The target was ribosome hibernation promoting factor from Phycisphaerales.

Target sequence: MQIQVNPGDVDHSDAIETFVEEQVTHALRHHAEQVTRVEVHLRDMNGPKSGKDKRCMIEVRLAGHDPIAVEEDATSLYDAITKAAGKLQRAVQRKIERHEAHKSTP

Starting minibinder sequence: SKYKISIEVHEVSEDGKIFFEVTAVDKNGKTYTFAVIYDENEETATIIISRNGKFYRREAKIPKSDKIEKIIKEIIKIVEEILEEQ

The predicted pose of the binder on its target:
């Protein structure tokens, strides 16, 4: 599984990249062989929004399925990353389960 | 100590978790970077390192303290243990 982390305009940190990669890998662990590429985009929006000025967007390419993208905003990168990874896990699980249910005939 | 270890606080989450970057340098100049998340409410540190595309994760109890230096000292101890196990 190839994971590309694009830190954008947030301060670069090897620890943040390590954390993102670990969170994404864990989120996709049950479907790792179907994942061909992951791109993560981090952004500091620096705006007068409800205090949620950090964004984590994750794009996943799956063999045999349409791509999935998820996005979460939070007041910290930690929260944006953890929420986006959780959302990714659920979205990938649902997409694959829906596909397998169409193949199954009782 | 076999390692020169530096610690930096990168951020504090919405619910008060502290994100540390920990860097260790061995005698040969090789560097190791750890992501460490300390949860004061659970009194638990989660320590994450990547090596050769694999992730190693360890959870450890660290009592909360008004002195961040005590928490940092415990983190350093755990990081050194992880490095020696490999």
């Amino acid at each position: 599984m190839q994971i590309q982390v694009n830190p954008g305009d947030v301060d670069h940190s090897d620890a943040i990249e390590t954390f993102v990669e670990e969170q994404v890998t864990h989120a996709l662990r049950h479907h790792a062989e179907q994942v061909t590429r992951v791109e993560v985009h981090l952004r500091d929006m620096n705006g007068p929004k409800s205090g949620k000025d950090k964004r984590c967007m994750i794009e996943v390419r799956l063999a045999g399925h349409d791509p999935i993208a998820v996005e979460e905003d939070a007041t910290s990168l930690y929260d944006a990353i953890t929420k986006a990874a959780g959302k990714l896990q659920r979205a990938v699980q649902r997409k694959i389960e829906r596909h397998e249910a169409h193949k199954s005939t009782p | 100590s076999k390692y020169k270890i530096s610690i930096e606080v990168h951020e504090v989450s919405e619910d008060g978790k502290i994100f540390f970057e920990v860097t260790a340098v061995d005698k040969n100049g090789k560097t190791y970077t750890f992501a460490v998340i300390y949860d004061e409410n659970e009194e638990t540190a989660t320590i994450i390192i990547s090596r050769n595309g694999k992730f190693y994760r360890r959870e450890a109890k660290i009592p909360k303290s008004d002195k961040i230096e005590k928490i940092i000292k415990e983190i350093i101890k755990i990081v050194e243990e992880i490095l020696e196990e490999q």

All structures and binding outcomes here were predicted by computation, and none was measured.

## Design 1: p.Ser50Asp

What p.Ser50Asp did, basically, was sharply reduce predicted binding. On binder strand 4, Ser50 had only grazed target Thr18, and with aspartate the complex could not be modelled reliably. The added negative charge may have been repelled by nearby target Glu21.

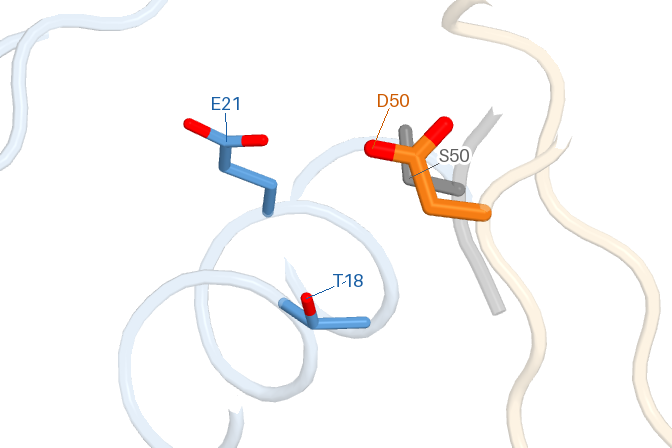
The p.Ser50Asp swap beside target Thr18 and Glu21, with the old side chain gray, the new one orange and target residues blue. Here and below, any dashes link polar atoms that lie close in one sampled model; only those that persist from model to model count as bonds in the text.

## Design 2: p.Ile48Gln

Following p.Ile48Gln, the binder was predicted to bind far more weakly. Ile48, on binder strand 4, had rested against target Phe19 and Glu22, while the glutamine design found no dependable placement. A polar amide was probably a poor substitute for hydrocarbon beside that aromatic ring.

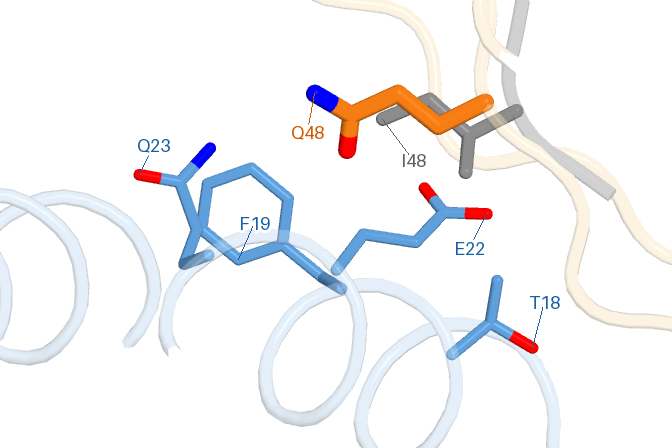
The p.Ile48Gln swap with target Thr18, Phe19, Glu22 and Gln23.

## Design 3: p.Glu21Tyr

The expected effect of p.Glu21Tyr on affinity was severely detrimental. Binder Glu21, on strand 2, had touched target Ala15 and hydrogen-bonded to its backbone. Tyrosine left the binding geometry uncertain, perhaps because its bulky ring could not reproduce the carboxylate's close approach to the main chain.

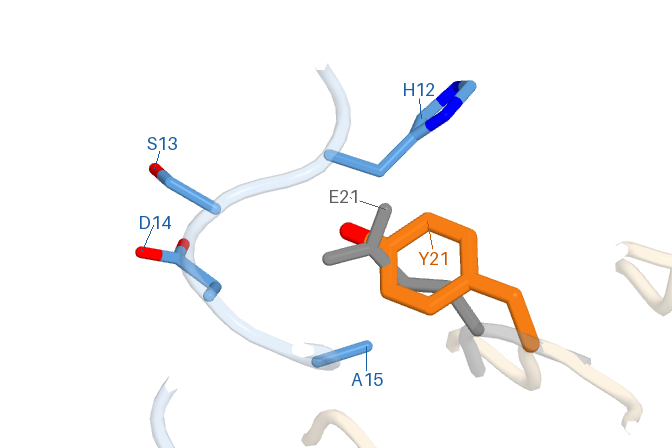
The p.Glu21Tyr swap near target His12, Ser13, Asp14 and Ala15.

## Design 4: p.Lys17Trp

The p.Lys17Trp swap rendered the modelled binder less potent at binding the target. Lys17, on binder strand 2, had lain against target Tyr78. Tryptophan can in principle stack with tyrosine, but no trustworthy arrangement emerged, so the contacts could not explain the loss.

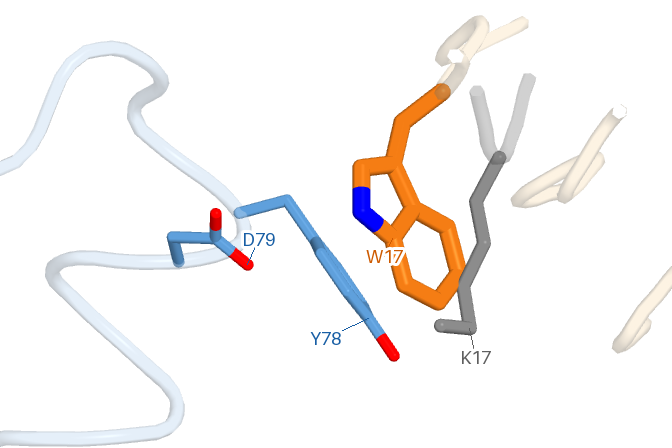
The p.Lys17Trp swap beside target Tyr78 and Asp79.

## Design 5: p.Glu21Lys

The binder bearing p.Glu21Lys was predicted to engage the target less tightly than the parent sequence, still the starting one. Lysine kept contact with target Ala15 and formed a salt bridge with target Asp14, but gave up the backbone hydrogen bond. Binder Glu14 also lost hydrogen bonds to target Thr75 and Asp79. The new charge pair apparently did not repay these losses.

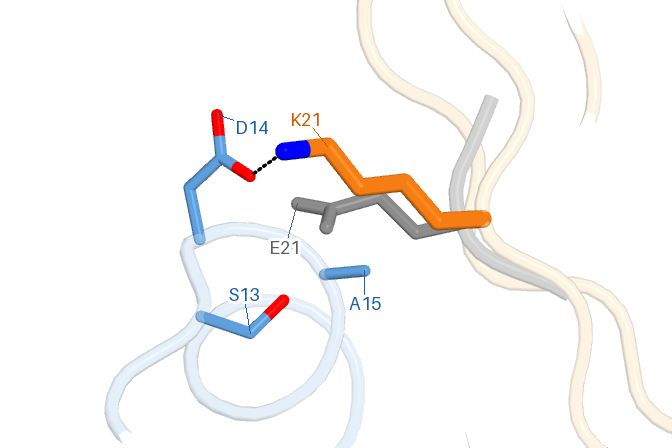
The p.Glu21Lys swap with target Ser13, Asp14 and Ala15.

## Design 6: p.Ser50Lys

What p.Ser50Lys did was boost predicted binding. Where serine had brushed target Thr18, the longer, positive lysine reached target Glu21 and made a salt bridge. That probably drove the gain, although binder Glu14 also shed an unfavorable charge pairing and a hydrogen bond with target Asp79, along with its salt bridge to target Lys83. This design became the parent sequence.

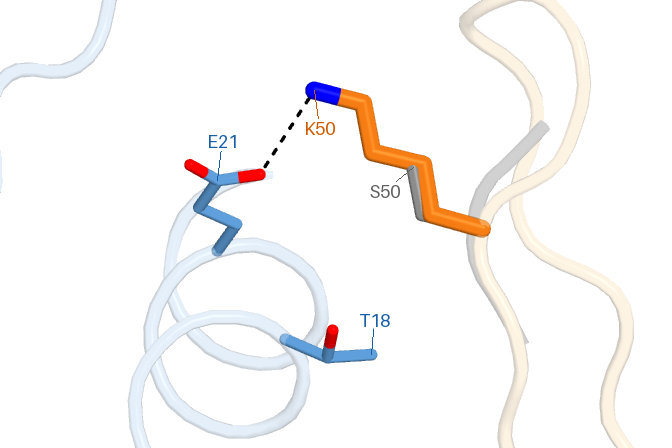
The p.Ser50Lys swap beside target Thr18 and Glu21.

## Design 7: p.Glu11Asn

After p.Glu11Asn, computed binding was much weaker. Glu11, on binder strand 1, had nestled against target Ser76 and Leu77 and hydrogen-bonded to the backbone of target Leu77 and Tyr78. Those residues begin a helix, where exposed backbone amides typically welcome a carboxylate. The shorter, neutral asparagine hardly reached the site, and binder His10 lost its contact with target Ile16.

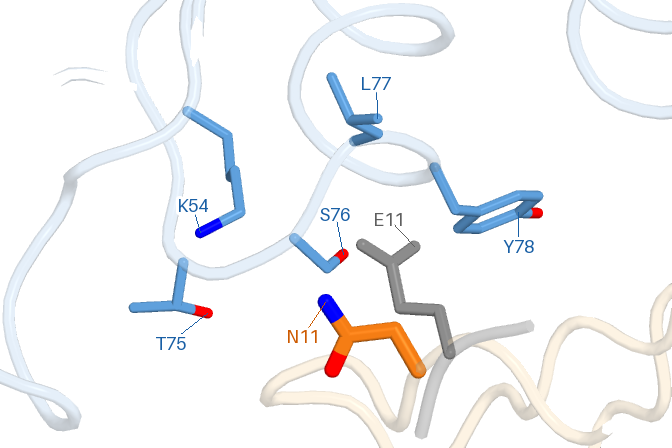
The p.Glu11Asn swap near target Ser76, Leu77 and Tyr78.

## Design 8: p.Lys50His

The effect of p.Lys50His on predicted affinity was detrimental. The salt bridge to target Glu21 gave way to glancing contact with target Thr18 and Glu21. Histidine is shorter and mostly uncharged at neutral pH, which suggested that binder position 50 benefited from reach and positive charge.

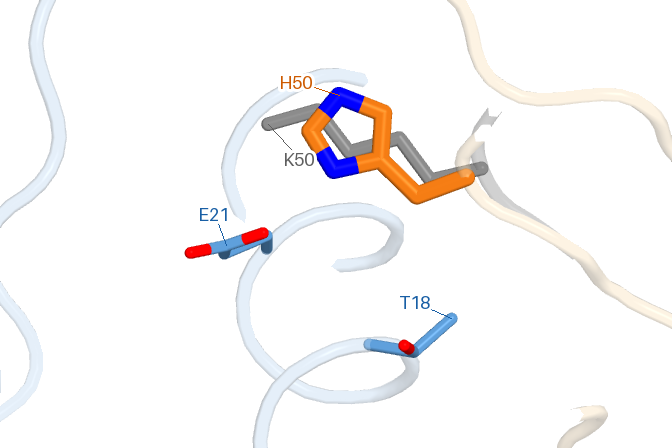
The p.Lys50His swap with target Thr18 and Glu21.

## Design 9: p.Glu11Lys

In the prediction, p.Glu11Lys rendered the binder far less potent at binding. Lysine found a hydrogen bond to the backbone of target Thr75 but forfeited those to target Leu77 and Tyr78. Binder His10 also came off target Ile16. As a hydrogen-bond donor, lysine presumably could not take over glutamate's role of capping the helix.

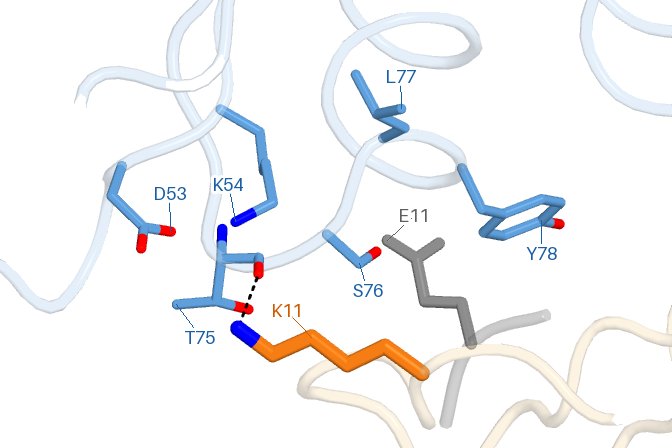
The p.Glu11Lys swap near target Thr75, Ser76, Leu77 and Tyr78.

## Design 10: p.Ala35Leu

The binder bearing p.Ala35Leu was expected to hold the target much less tightly than the parent sequence did. Ala35, on binder strand 3, had sat against target Ala15, and leucine yielded no credible docked structure. The likeliest reading was that a space suited to a methyl group could not take the larger side chain.

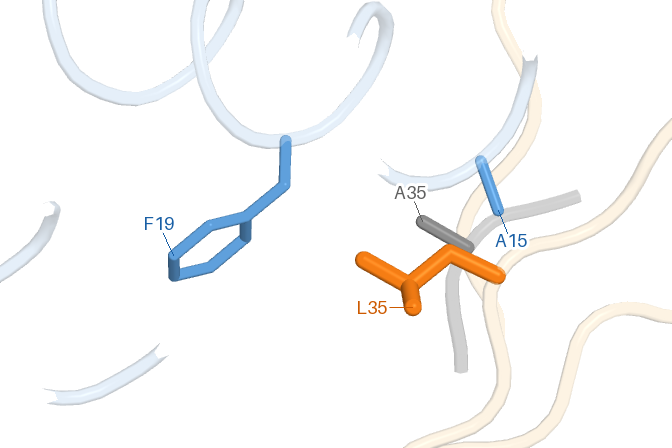
The p.Ala35Leu swap beside target Ala15 and Phe19.

## Design 11: p.Glu21Lys alongside Lys50

Following p.Glu21Lys, now in a binder carrying Lys50, predicted binding was weaker. In this parent sequence, binder Glu21 had hydrogen-bonded to target Ser13 and to the backbone of target Asp14 and Ala15, at the start of another helix. Lysine retained only the packing against Ala15. Both backgrounds thus pointed to a preference for a compact hydrogen-bond acceptor.

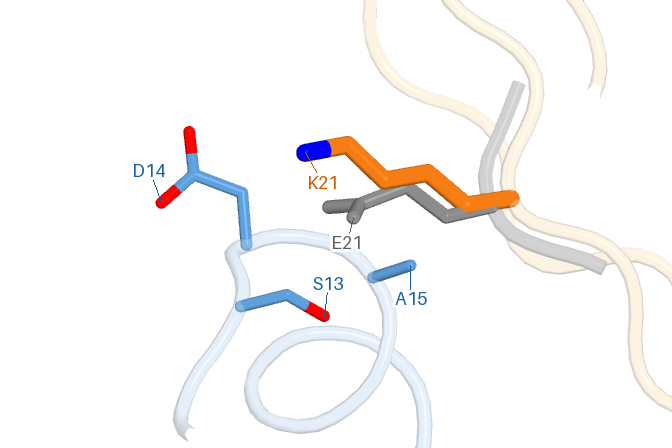
The p.Glu21Lys swap near target Ser13, Asp14 and Ala15.

## Design 12: p.Glu11Thr

For computed affinity, p.Glu11Thr was detrimental. Threonine merely skimmed target Ser76, Leu77 and Tyr78, apparently too short to make glutamate's backbone hydrogen bonds. Binder Ser13 gained contact with target Tyr78, which may have helped keep the loss milder than with asparagine or lysine.

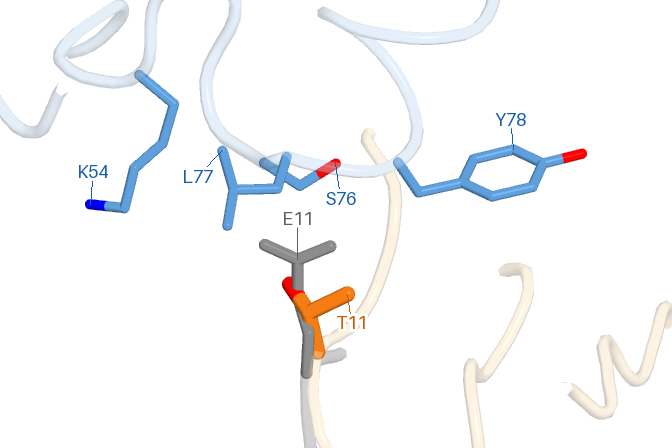
The p.Glu11Thr swap with target Lys54, Ser76, Leu77 and Tyr78.

## Design 13: p.Ile48Asn

The p.Ile48Asn swap left the binder far less potent in modelled binding. Isoleucine's fit against target Phe19 and Glu22 was replaced by a complex too uncertain to interpret. Asparagine echoed glutamine, strengthening the inference that binder position 48 needed a nonpolar side chain.

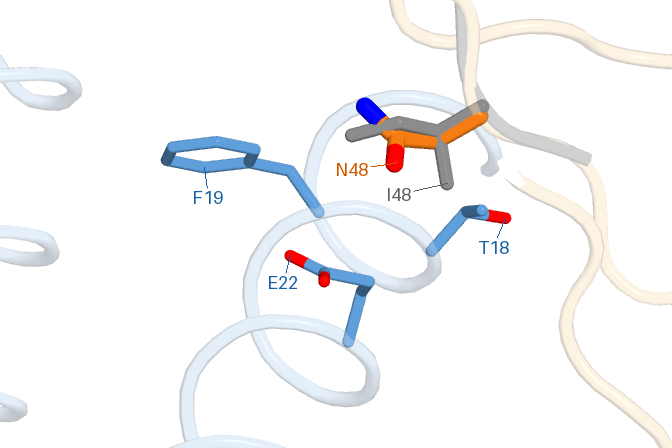
The p.Ile48Asn swap beside target Thr18, Phe19 and Glu22.

## Design 14: p.Phe55Ile

The binder bearing p.Phe55Ile was predicted to engage the target more tightly than the parent sequence. Phe55, on binder strand 5, had covered target Glu21, Glu22 and Thr25, whereas isoleucine met only Glu22. Elsewhere, binder Ser13 gained contact with target Tyr78 and binder Glu14 added hydrogen bonds to target Thr75 and Asp79, while binder Glu21 lost its bonds to the target backbone. The smaller side chain may have let the sheet settle differently, but these mixed changes gave no clear explanation. The swap was carried forward with Lys50.

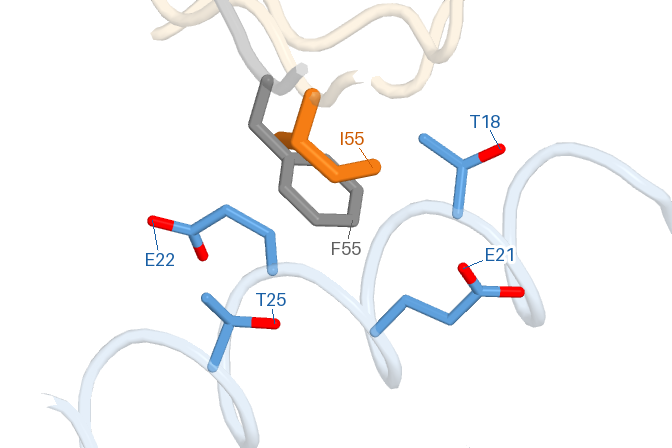
The p.Phe55Ile swap with target Thr18, Glu21, Glu22 and Thr25.

## Design 15: p.His10Leu

In essence, p.His10Leu boosted predicted binding. Both side chains, on binder strand 1, leaned on target Ile16, but leucine plausibly offered a better hydrophobic match. Binder Glu21 also recovered its hydrogen bonds to the backbone of target Asp14 and Ala15, while binder Ser13 left target Tyr78 and binder Glu14 lost its bonds to target Thr75. Leu10 joined the parent sequence.

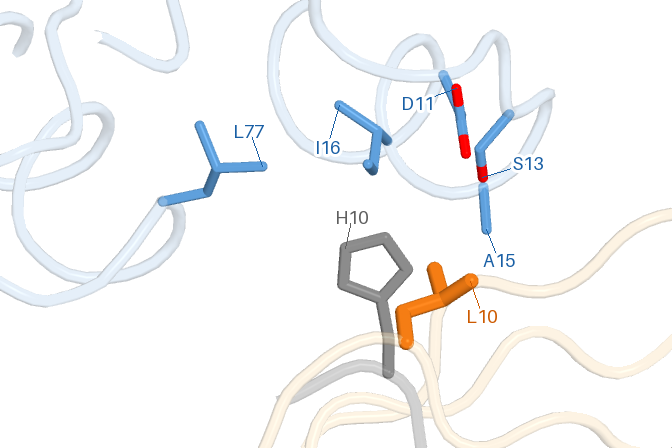
The p.His10Leu swap near target Ser13, Ala15, Ile16 and Leu77.

## Design 16: p.Ile78Ala

Following p.Ile78Ala, the binder was expected to bind about as strongly as before. Neither residue at this site in binder helix 1 made lasting contact with the target, which probably explained the indifference. Binder Ser13 and Glu14 regained contacts with target Tyr78 and Thr75, respectively, without evident benefit. The swap was not kept.

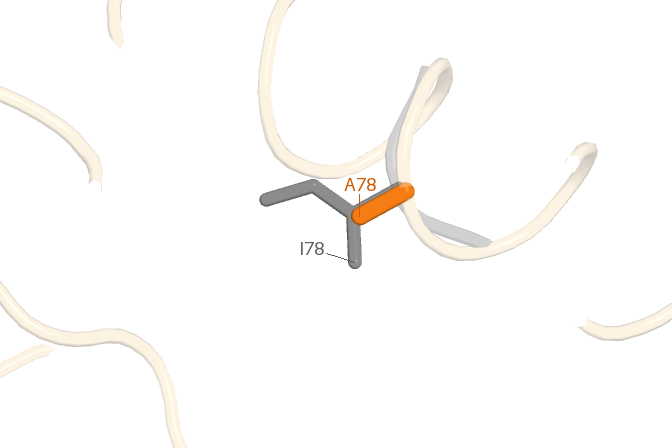
The p.Ile78Ala swap, with no target residue near enough to draw.

## Design 17: p.Leu10Lys

The predicted effect of p.Leu10Lys on affinity was strongly detrimental. Leucine's contact with target Ile16 disappeared, and lysine only brushed target Ser13. Histidine and leucine had both covered that isoleucine, whereas a flexible, charged side chain seemed ill suited to its nonpolar surface.

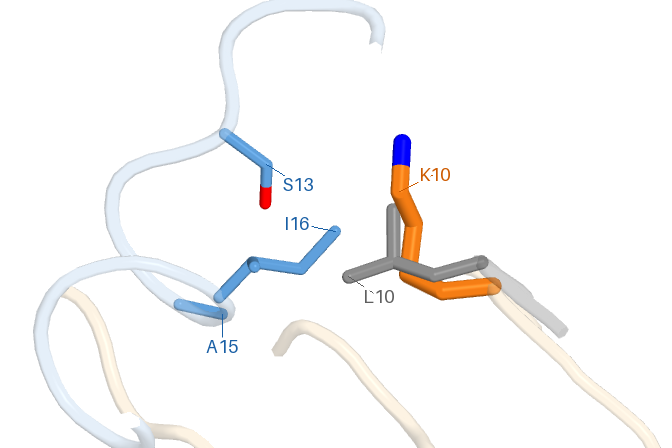
The p.Leu10Lys swap beside target Ser13, Ala15 and Ile16.

## Final sequence

The best design combined p.Ser50Lys, p.Phe55Ile and p.His10Leu. It was predicted to bind far better than the starting sequence, with a confidently modelled interface.

Final binder sequence: SKYKISIEVLEVSEDGKIFFEVTAVDKNGKTYTFAVIYDENEETATIIIKRNGKIYRREAKIPKSDKIEKIIKEIIKIVEEILEEQ

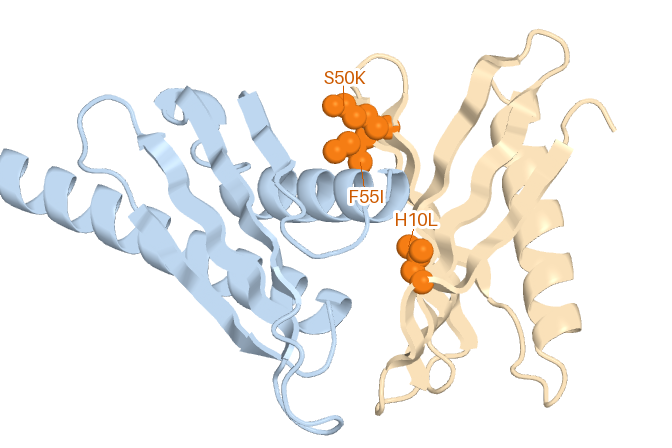
The whole final complex, with the target pale blue, the binder pale orange and side chains that differ from the start as orange spheres.

## What the predictions favored

The predictions favored glutamate at binder positions 11 and 21, each hydrogen-bonding to backbone at the start of a target helix: Leu77 and Tyr78 for the former, Asp14 and Ala15 for the latter. They also favored closely fitted nonpolar side chains, with binder Leu10 on target Ile16, small binder Ala35 on target Ala15, and binder Ile48 on target Phe19. Binder Phe19 and Ile37 added to this patch but were never varied.

Along the target's acidic helix, the preferred residues were a long, positive Lys50 paired with target Glu21, and isoleucine over phenylalanine at binder position 55, against target Glu22. Binder Arg57, also never varied, formed a salt bridge with that same Glu22 in the final model.

On these predictions, the binder swaps to avoid were those that removed either capping glutamate, put a polar amide at 48 or lysine at 10, added bulk at 35 or tryptophan at 17, or placed an acid at 50.